Client: Which surface of the target does the binder cover?

Consultant: The target is thiamine monophosphate synthase from Galbibacter, possibly just one domain of it. The binder, a 64-residue miniprotein, lays two helices over a short helical stretch and nearby loops, a patch of aromatic and polar side chains. All structures and binding effects here are computed estimates, untested by experiment.

Client: Here are the sequences.

Target: MFLLITAQNNVEDETRILEQATAFDNCFIHVRKPDFTLEQMQQWLNQFSNRTIQKMVLHQHHHLCADFPLKGIHFKESEKNNVGKVERPSELTISAAFHDPFQACWQSRYNYAVLSPVFDSISKTHLKGKSFQIRNSFNPIIALGGITTKNMKVACDLGYNGIAVLGSVWLSNEPLRAFKDIVKTYQKVYG

Starting binder: MSYFDPDDDLSREEELERLEFMVEEILDFIKRVKESGKITPDDVRKLRRAFQMLIEYIEYLAER

Predicted complex (target, then binder):
Amino acid sequence: MFLLITAQNNVEDETRILEQATAFDNCFIHVRKPDFTLEQMQQWLNQFSNRTIQKMVLHQHHHLCADFPLKGIHFKESEKNNVGKVERPSELTISAAFHDPFQACWQSRYNYAVLSPVFDSISKTHLKGKSFQIRNSFNPIIALGGITTKNMKVACDLGYNGIAVLGSVWLSNEPLRAFKDIVKTYQKVYG
Amino acid sequence: MSYFDPDDDLSREEELERLEFMVEEILDFIKRVKESGKITPDDVRKLRRAFQMLIEYIEYLAER
């Protein structure tokens, strides 16, 4: 599983890059727009086809899963108790952020866990990676934090079932090329 | 050692709280399987793995 997290700031070509992610079956888009109002999120989602939306996992405004054919919804670590408060289709994928490998490995409720930080952050340089080793887990564990083409094999060898990227794409001078290089590396490491 | 850090300095009480959490998560999973009315091959694999991890943690605690 390969996750592309949306840019925190405005990035030229974000929409085009996100639409190209639909060409890759194992890539899902984690829509994280913490400053969006409900109306801004609705307007943003309306610019995409249903085919693209079906690959999207929403971090905010979870109730929009009733109005859009989303792949899933995602909970912050602080939002653990909110899972039962969202009326949703039974087929909807649910995921959550974790910073404790024990809890990430032992949780049984979420379809997958995103564990961070694995490596030093590209976008938040004060966040140091912890390189947590995963031997076994109840559900899949996705590595987040400083993931690049150079260290993705290390994440795989540490036992992560997949990877998530943010800064390695959006902080690049050429985000689409960076995305494509990460896809090629993912296919070699996890394929 | 996928679920603990070698540098962790947990009290016995905290270790037992982890054990309780592991058992609660297995029970909650079984309850959801029961509510679905069927058990899939994937459910069986997850349960087998969860019990294996639980046994390993119990053995780890016995060595402390």

Residues numbered 100 and above therefore belong to the target. How does the mutant with E25K and F29W fare?

Consultant: Predicted affinity falls. In the binder's first helix, Glu25 hydrogen-bonds to the target's Ser108, while Phe29 rests against Ser108 and Phe138. The mutant has no reliable pose to explain the loss, so the starting design stays.

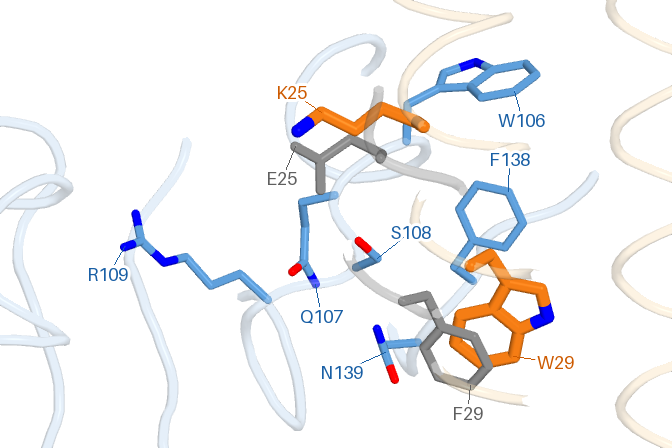
E25K and F29W near the target's Ser108 and Phe138, with old side chains gray, new ones orange and target residues blue. Each close-up shows one of several predicted models, with close polar atoms joined by dashes; the description keeps to bonds found in a majority of the models.

Client: What about R49K, in the second helix?

Consultant: It is predicted to be neutral. Lysine, also long and positive, reproduces arginine's packing on Asn136 and its hydrogen bond to the Ser137 backbone. Arg49 remains.

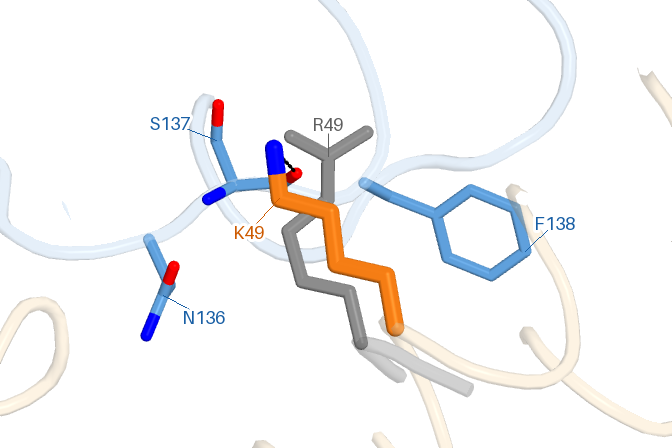
R49K beside the target's Asn136, Ser137 and Phe138.

Client: And R18G with L54A?

Consultant: The pair is computed to be strongly unfavorable. Arg18 lies against the target's Phe102, and Leu54 against Trp106. Trimming both probably removes cover from these rings, though no dependable pose emerges.

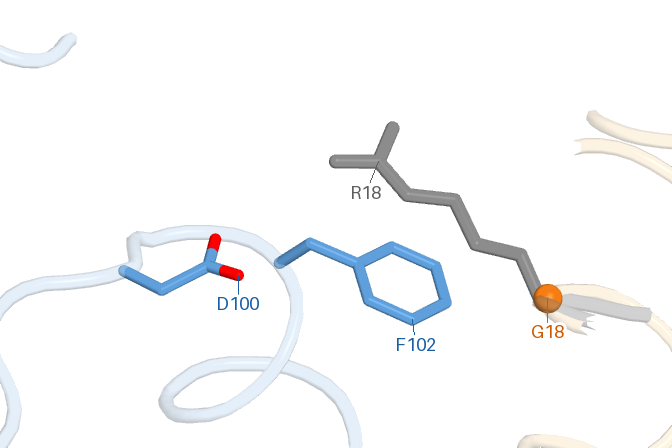
R18G near the target's Asp100 and Phe102, with the mutant laid onto the earlier pose.

Client: What do E25Q and E56P do?

Consultant: Predicted affinity hardly moves, and neither is kept. Gln25 preserves the hydrogen bonds to Ser108 and adds contact with Trp106, suggesting that the negative charge is dispensable. Glu56 only grazes Asn136, and proline makes no lasting contact.

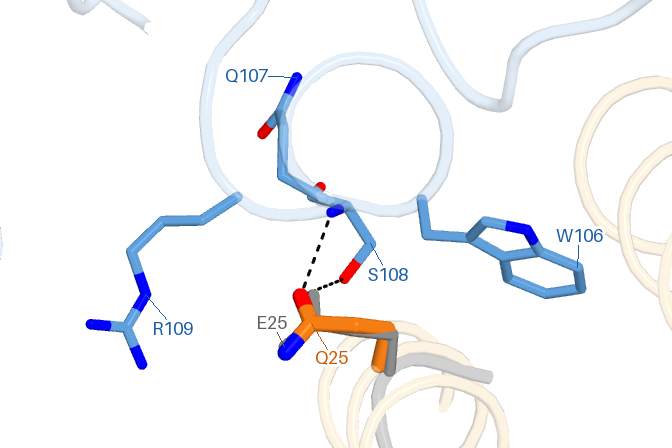
E25Q beside the target's Trp106, Gln107 and Ser108.

Client: And E25K alone?

Consultant: This replacement is predicted to be neutral too. The pose shifts, and Lys25 trades the bonds to Ser108 for packing on Trp106. Those bonds seem inessential, and suspicion for the earlier double mutant's loss moves toward F29W.

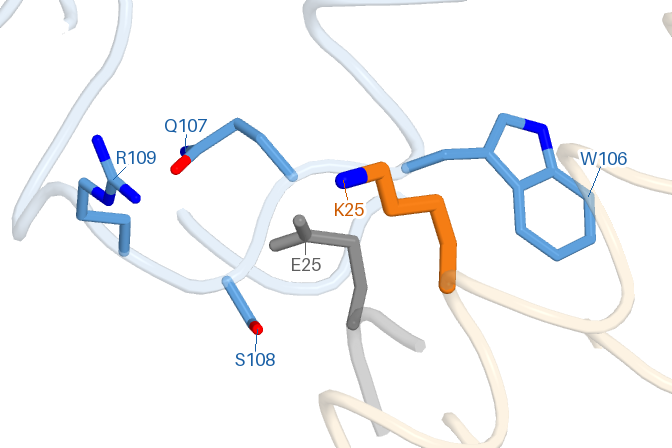
E25K with the target's Trp106 through Arg109.

Client: What happens with E25G?

Consultant: Predicted affinity rises sharply, making this the best design so far. Gly25 only brushes Trp106 and Phe138, but the binder's Phe21 now reaches Gln107, and Arg32 trades a hydrogen bond to Ser108 for one to Asn139, easing away from the like-charged Arg109. Glutamate, glutamine and lysine are all long, so removing the side chain may let the helix settle better.

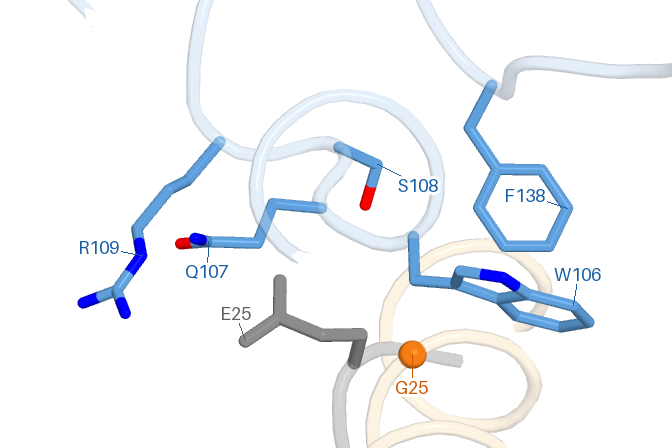
E25G near the target's Trp106, Ser108 and Phe138.

Client: How about adding Y3D and A50F?

Consultant: Together they are predicted to be beneficial, and both join Gly25 in the best design so far. Ala50 touches Trp106 and Phe138; phenylalanine also reaches Asn136 and Ser137, plausibly filling spare room. In the binder's opening loop, Tyr3's contact with Phe102 gives way to Asp3's faint contacts around Arg135. The credit cannot be divided.

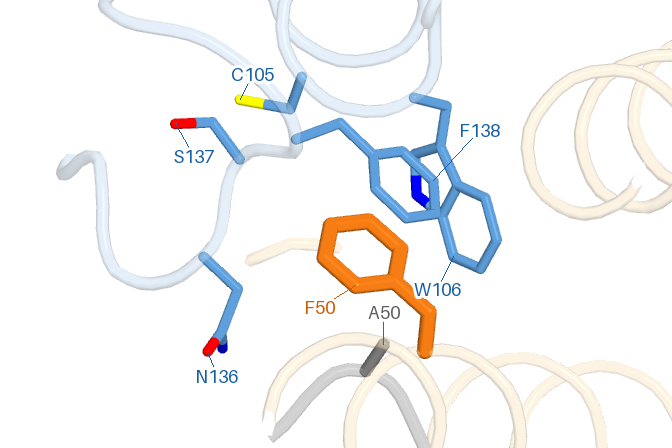
A50F among the target's Trp106, Asn136, Ser137 and Phe138.

Client: What does R18Q do to that design?

Consultant: It is computed to be highly unfavorable. Gln18 still touches Phe102, so the contacts alone do not explain it. Arginine's positive charge may matter, since it can attract an aromatic face or the target's nearby Asp100.

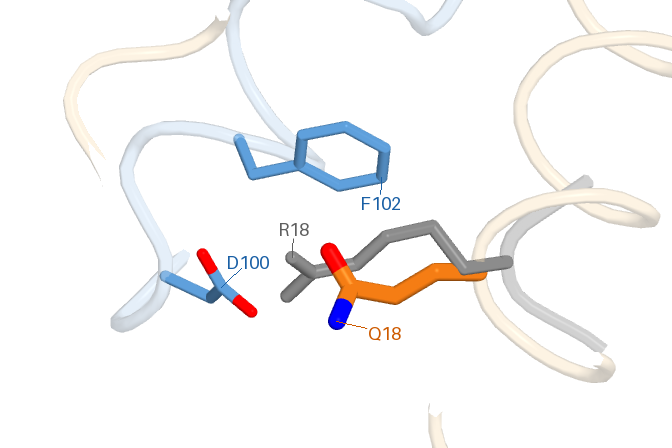
R18Q beside the target's Asp100 and Phe102.

Client: And F29H with M53F?

Consultant: Predicted affinity falls steeply. His29 keeps phenylalanine's contact with Phe138. Met53, in the second helix, touches both Trp106 and Asn136, whereas Phe53 retains only Trp106. A rigid ring may fit less well than flexible methionine, but either replacement could be responsible.

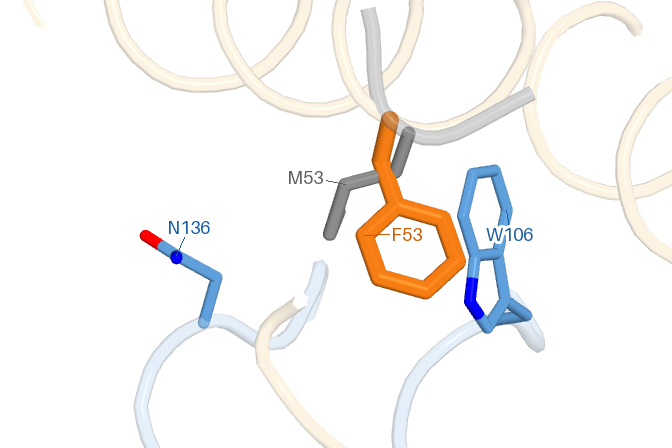
M53F beside the target's Trp106 and Asn136.

Client: What if M53F comes with M22R?

Consultant: That mutant is predicted to be strongly deleterious. Met22 covers Phe102 and Trp106, so both methionines bordering Trp106 change at once. No trustworthy pose results. M53F is common to both losses, which is suggestive without isolating it.

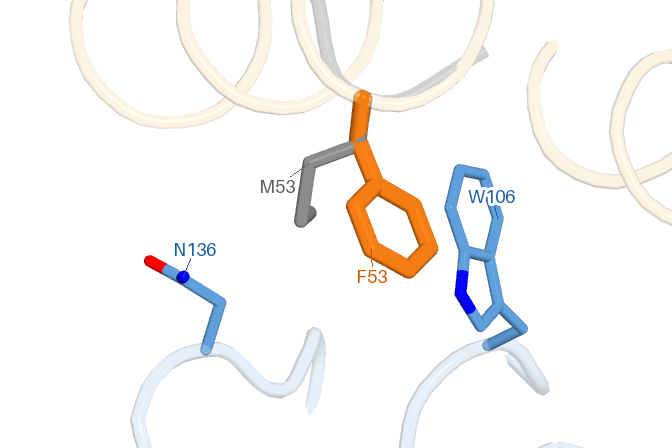
M53F near the target's Trp106 and Asn136, with the mutant laid onto the earlier pose.

Client: How does F29L compare?

Consultant: Predicted affinity falls a long way. Phe29 packs against Phe138, while the leucine mutant cannot be placed with confidence. Being hydrophobic seems insufficient here; a flat ring may matter.

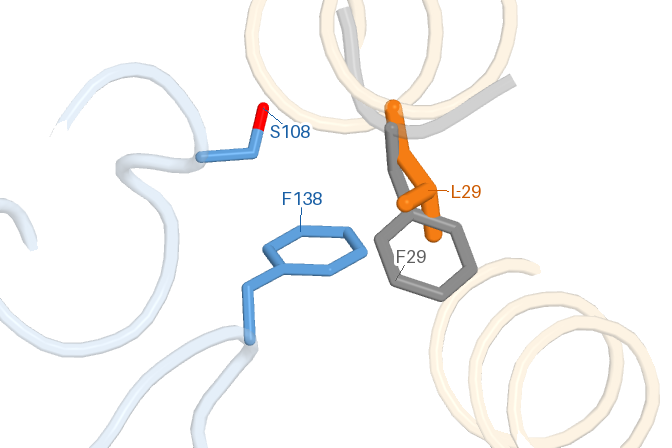
F29L near the target's Ser108 and Phe138.

Client: And F50L with L54D?

Consultant: The combination is computed to be very unfavorable. The pose shifts, and Leu50 holds only Phe138, losing Trp106, Asn136 and Ser137. Asp54 hydrogen-bonds to Trp106, which leucine only skims in the best design so far, but a charge in these greasy surroundings may be costly.

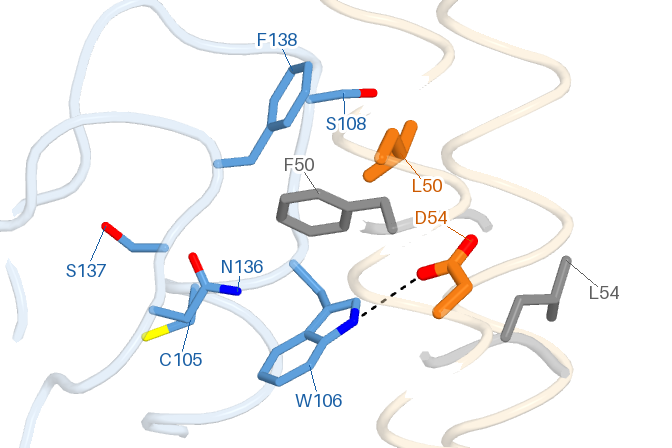
F50L and L54D with the target's Trp106 and Asn136 through Phe138.

Client: What about R18N?

Consultant: It is predicted to be markedly deleterious. Asparagine, like glutamine, still touches Phe102. Both amides fall short on their own, strengthening the inference that arginine's charge or reach matters.

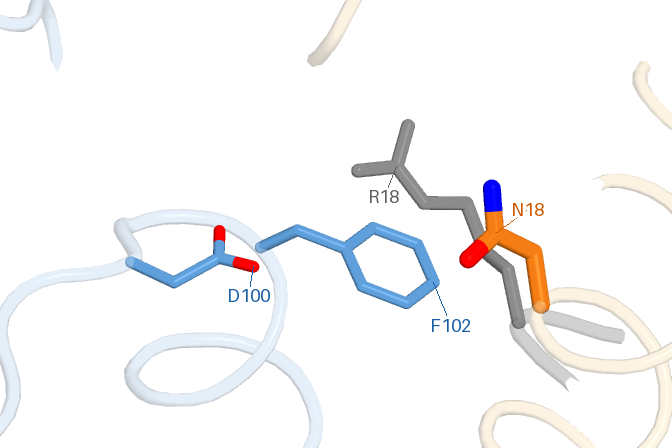
R18N beside the target's Asp100 and Phe102.

Client: And R49Y with F50W?

Consultant: Predicted affinity falls substantially. Tyr49 stays on Asn136, and Trp50 touches the same residues as phenylalanine. Elsewhere, however, the binder's Ile26 loses Phe138, Arg32 loses Asn139 and Met53 loses Asn136. The added bulk may pry neighboring contacts apart.

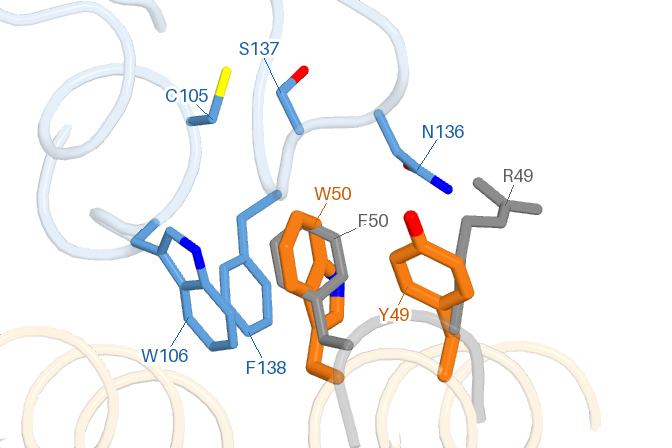
F50W and R49Y near the target's Trp106 and Asn136 through Phe138.

Client: What does F50T do?

Consultant: It is computed to be strongly unfavorable, with no credible pose. Small, polar threonine presumably cannot span the space from Trp106 to Phe138 as the ring does. This single replacement supports Phe50's importance.

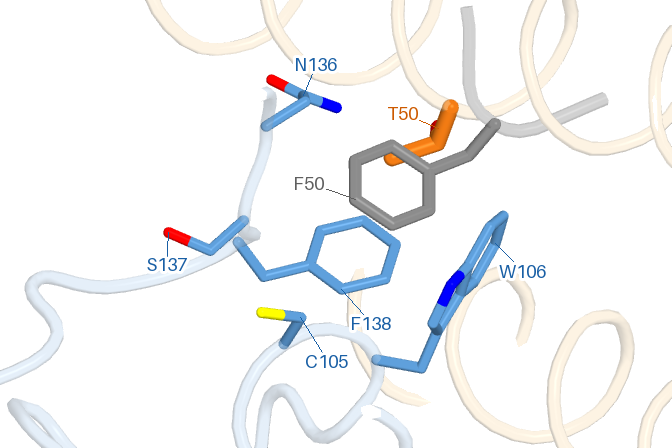
F50T near the target's Trp106, Asn136 and Phe138.

Client: How about D3R with E24V?

Consultant: They are predicted to be neutral, and are not kept. Asp3 lies at the fringe near Arg135, and Glu24 just brushes Arg109. Neither new residue makes a persistent contact, so these peripheral charges appear to contribute little.

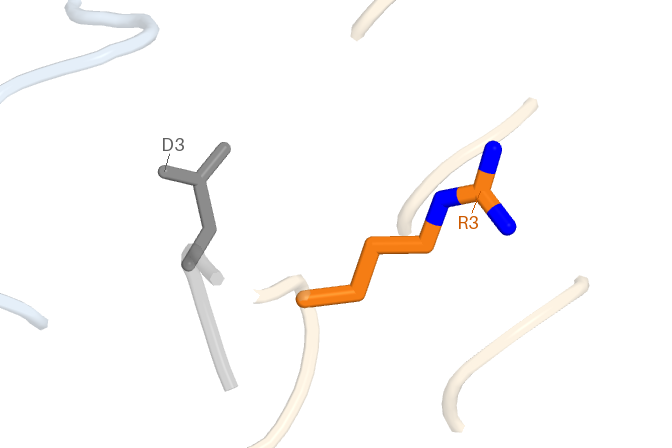
D3R, with the old binder laid onto the new pose and no target residue close enough to draw.

Client: And D8P with F29H?

Consultant: Predicted affinity rises, and both enter the best design so far. His29 keeps a ring against Phe138 while also packing on and hydrogen-bonding to Ser108, a bond phenylalanine's side chain cannot make. Arg32 also bonds to Ser108, though Gly25 loses its backbone bond there. Position 8 stays clear of the target, but proline might stiffen the binder's loop, so histidine cannot take sole credit. The result also points further toward M53F in the earlier pairing.

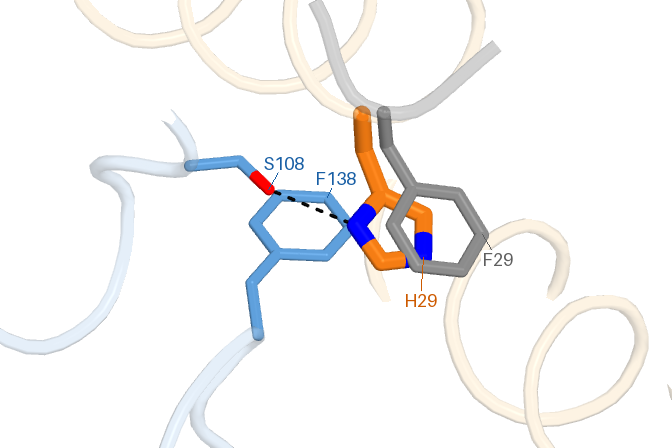
F29H beside the target's Ser108 and Phe138.

Client: What about M22R with R48K?

Consultant: This mutant is predicted to be deleterious. Arg22 still packs on Phe102 and Trp106, and position 48 makes no stable target contact with either side chain. The contacts give no clear cause, though a charge may suit those rings less well than methionine does from this position.

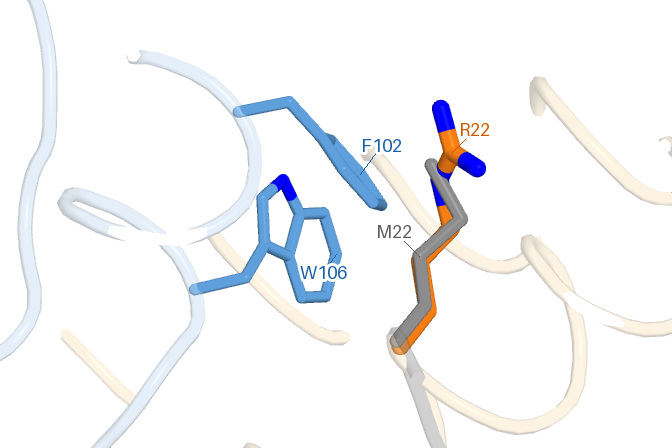
M22R beside the target's Phe102 and Trp106.

Client: Which design is best overall?

Consultant: The one carrying Y3D, D8P, E25G, F29H and A50F. Its predicted binding is far stronger than the starting design's, and its interface is modeled with confidence.

Its sequence is: MSDFDPDPDLSREEELERLEFMVEGILDHIKRVKESGKITPDDVRKLRRFFQMLIEYIEYLAER

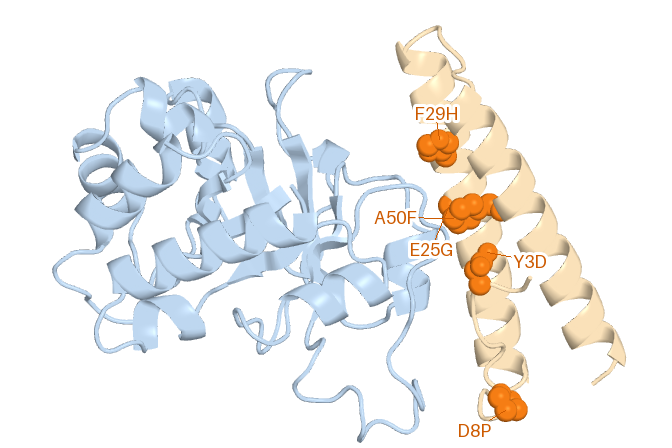
The whole final complex, with the target pale blue, the binder pale orange and side chains that differ from the start as orange spheres.

Client: So what does this target want from a binder?

Consultant: The predictions favor close cover of its three aromatic residues, Phe102, Trp106 and Phe138. On the binder, Phe21, Met22, Ile26, Phe50 and Met53 supply that hydrophobic surface, with Arg18 against Phe102. Position 25 does best with glycine, position 50 with phenylalanine, and position 29 with a modest ring, histidine adding a hydrogen bond to Ser108. Arg32 bonds to Ser108 and Asn139 at the rim, while positions 3 and 24 appear tolerant and position 49 accepts lysine.

The predictions argue against amides at 18, long side chains at 25, leucine at 29 and threonine at 50. With less certainty, because these replacements come in pairs, they also discourage tryptophan at 29, leucine or tryptophan at 50, phenylalanine at 53 and charges at 22 or 54.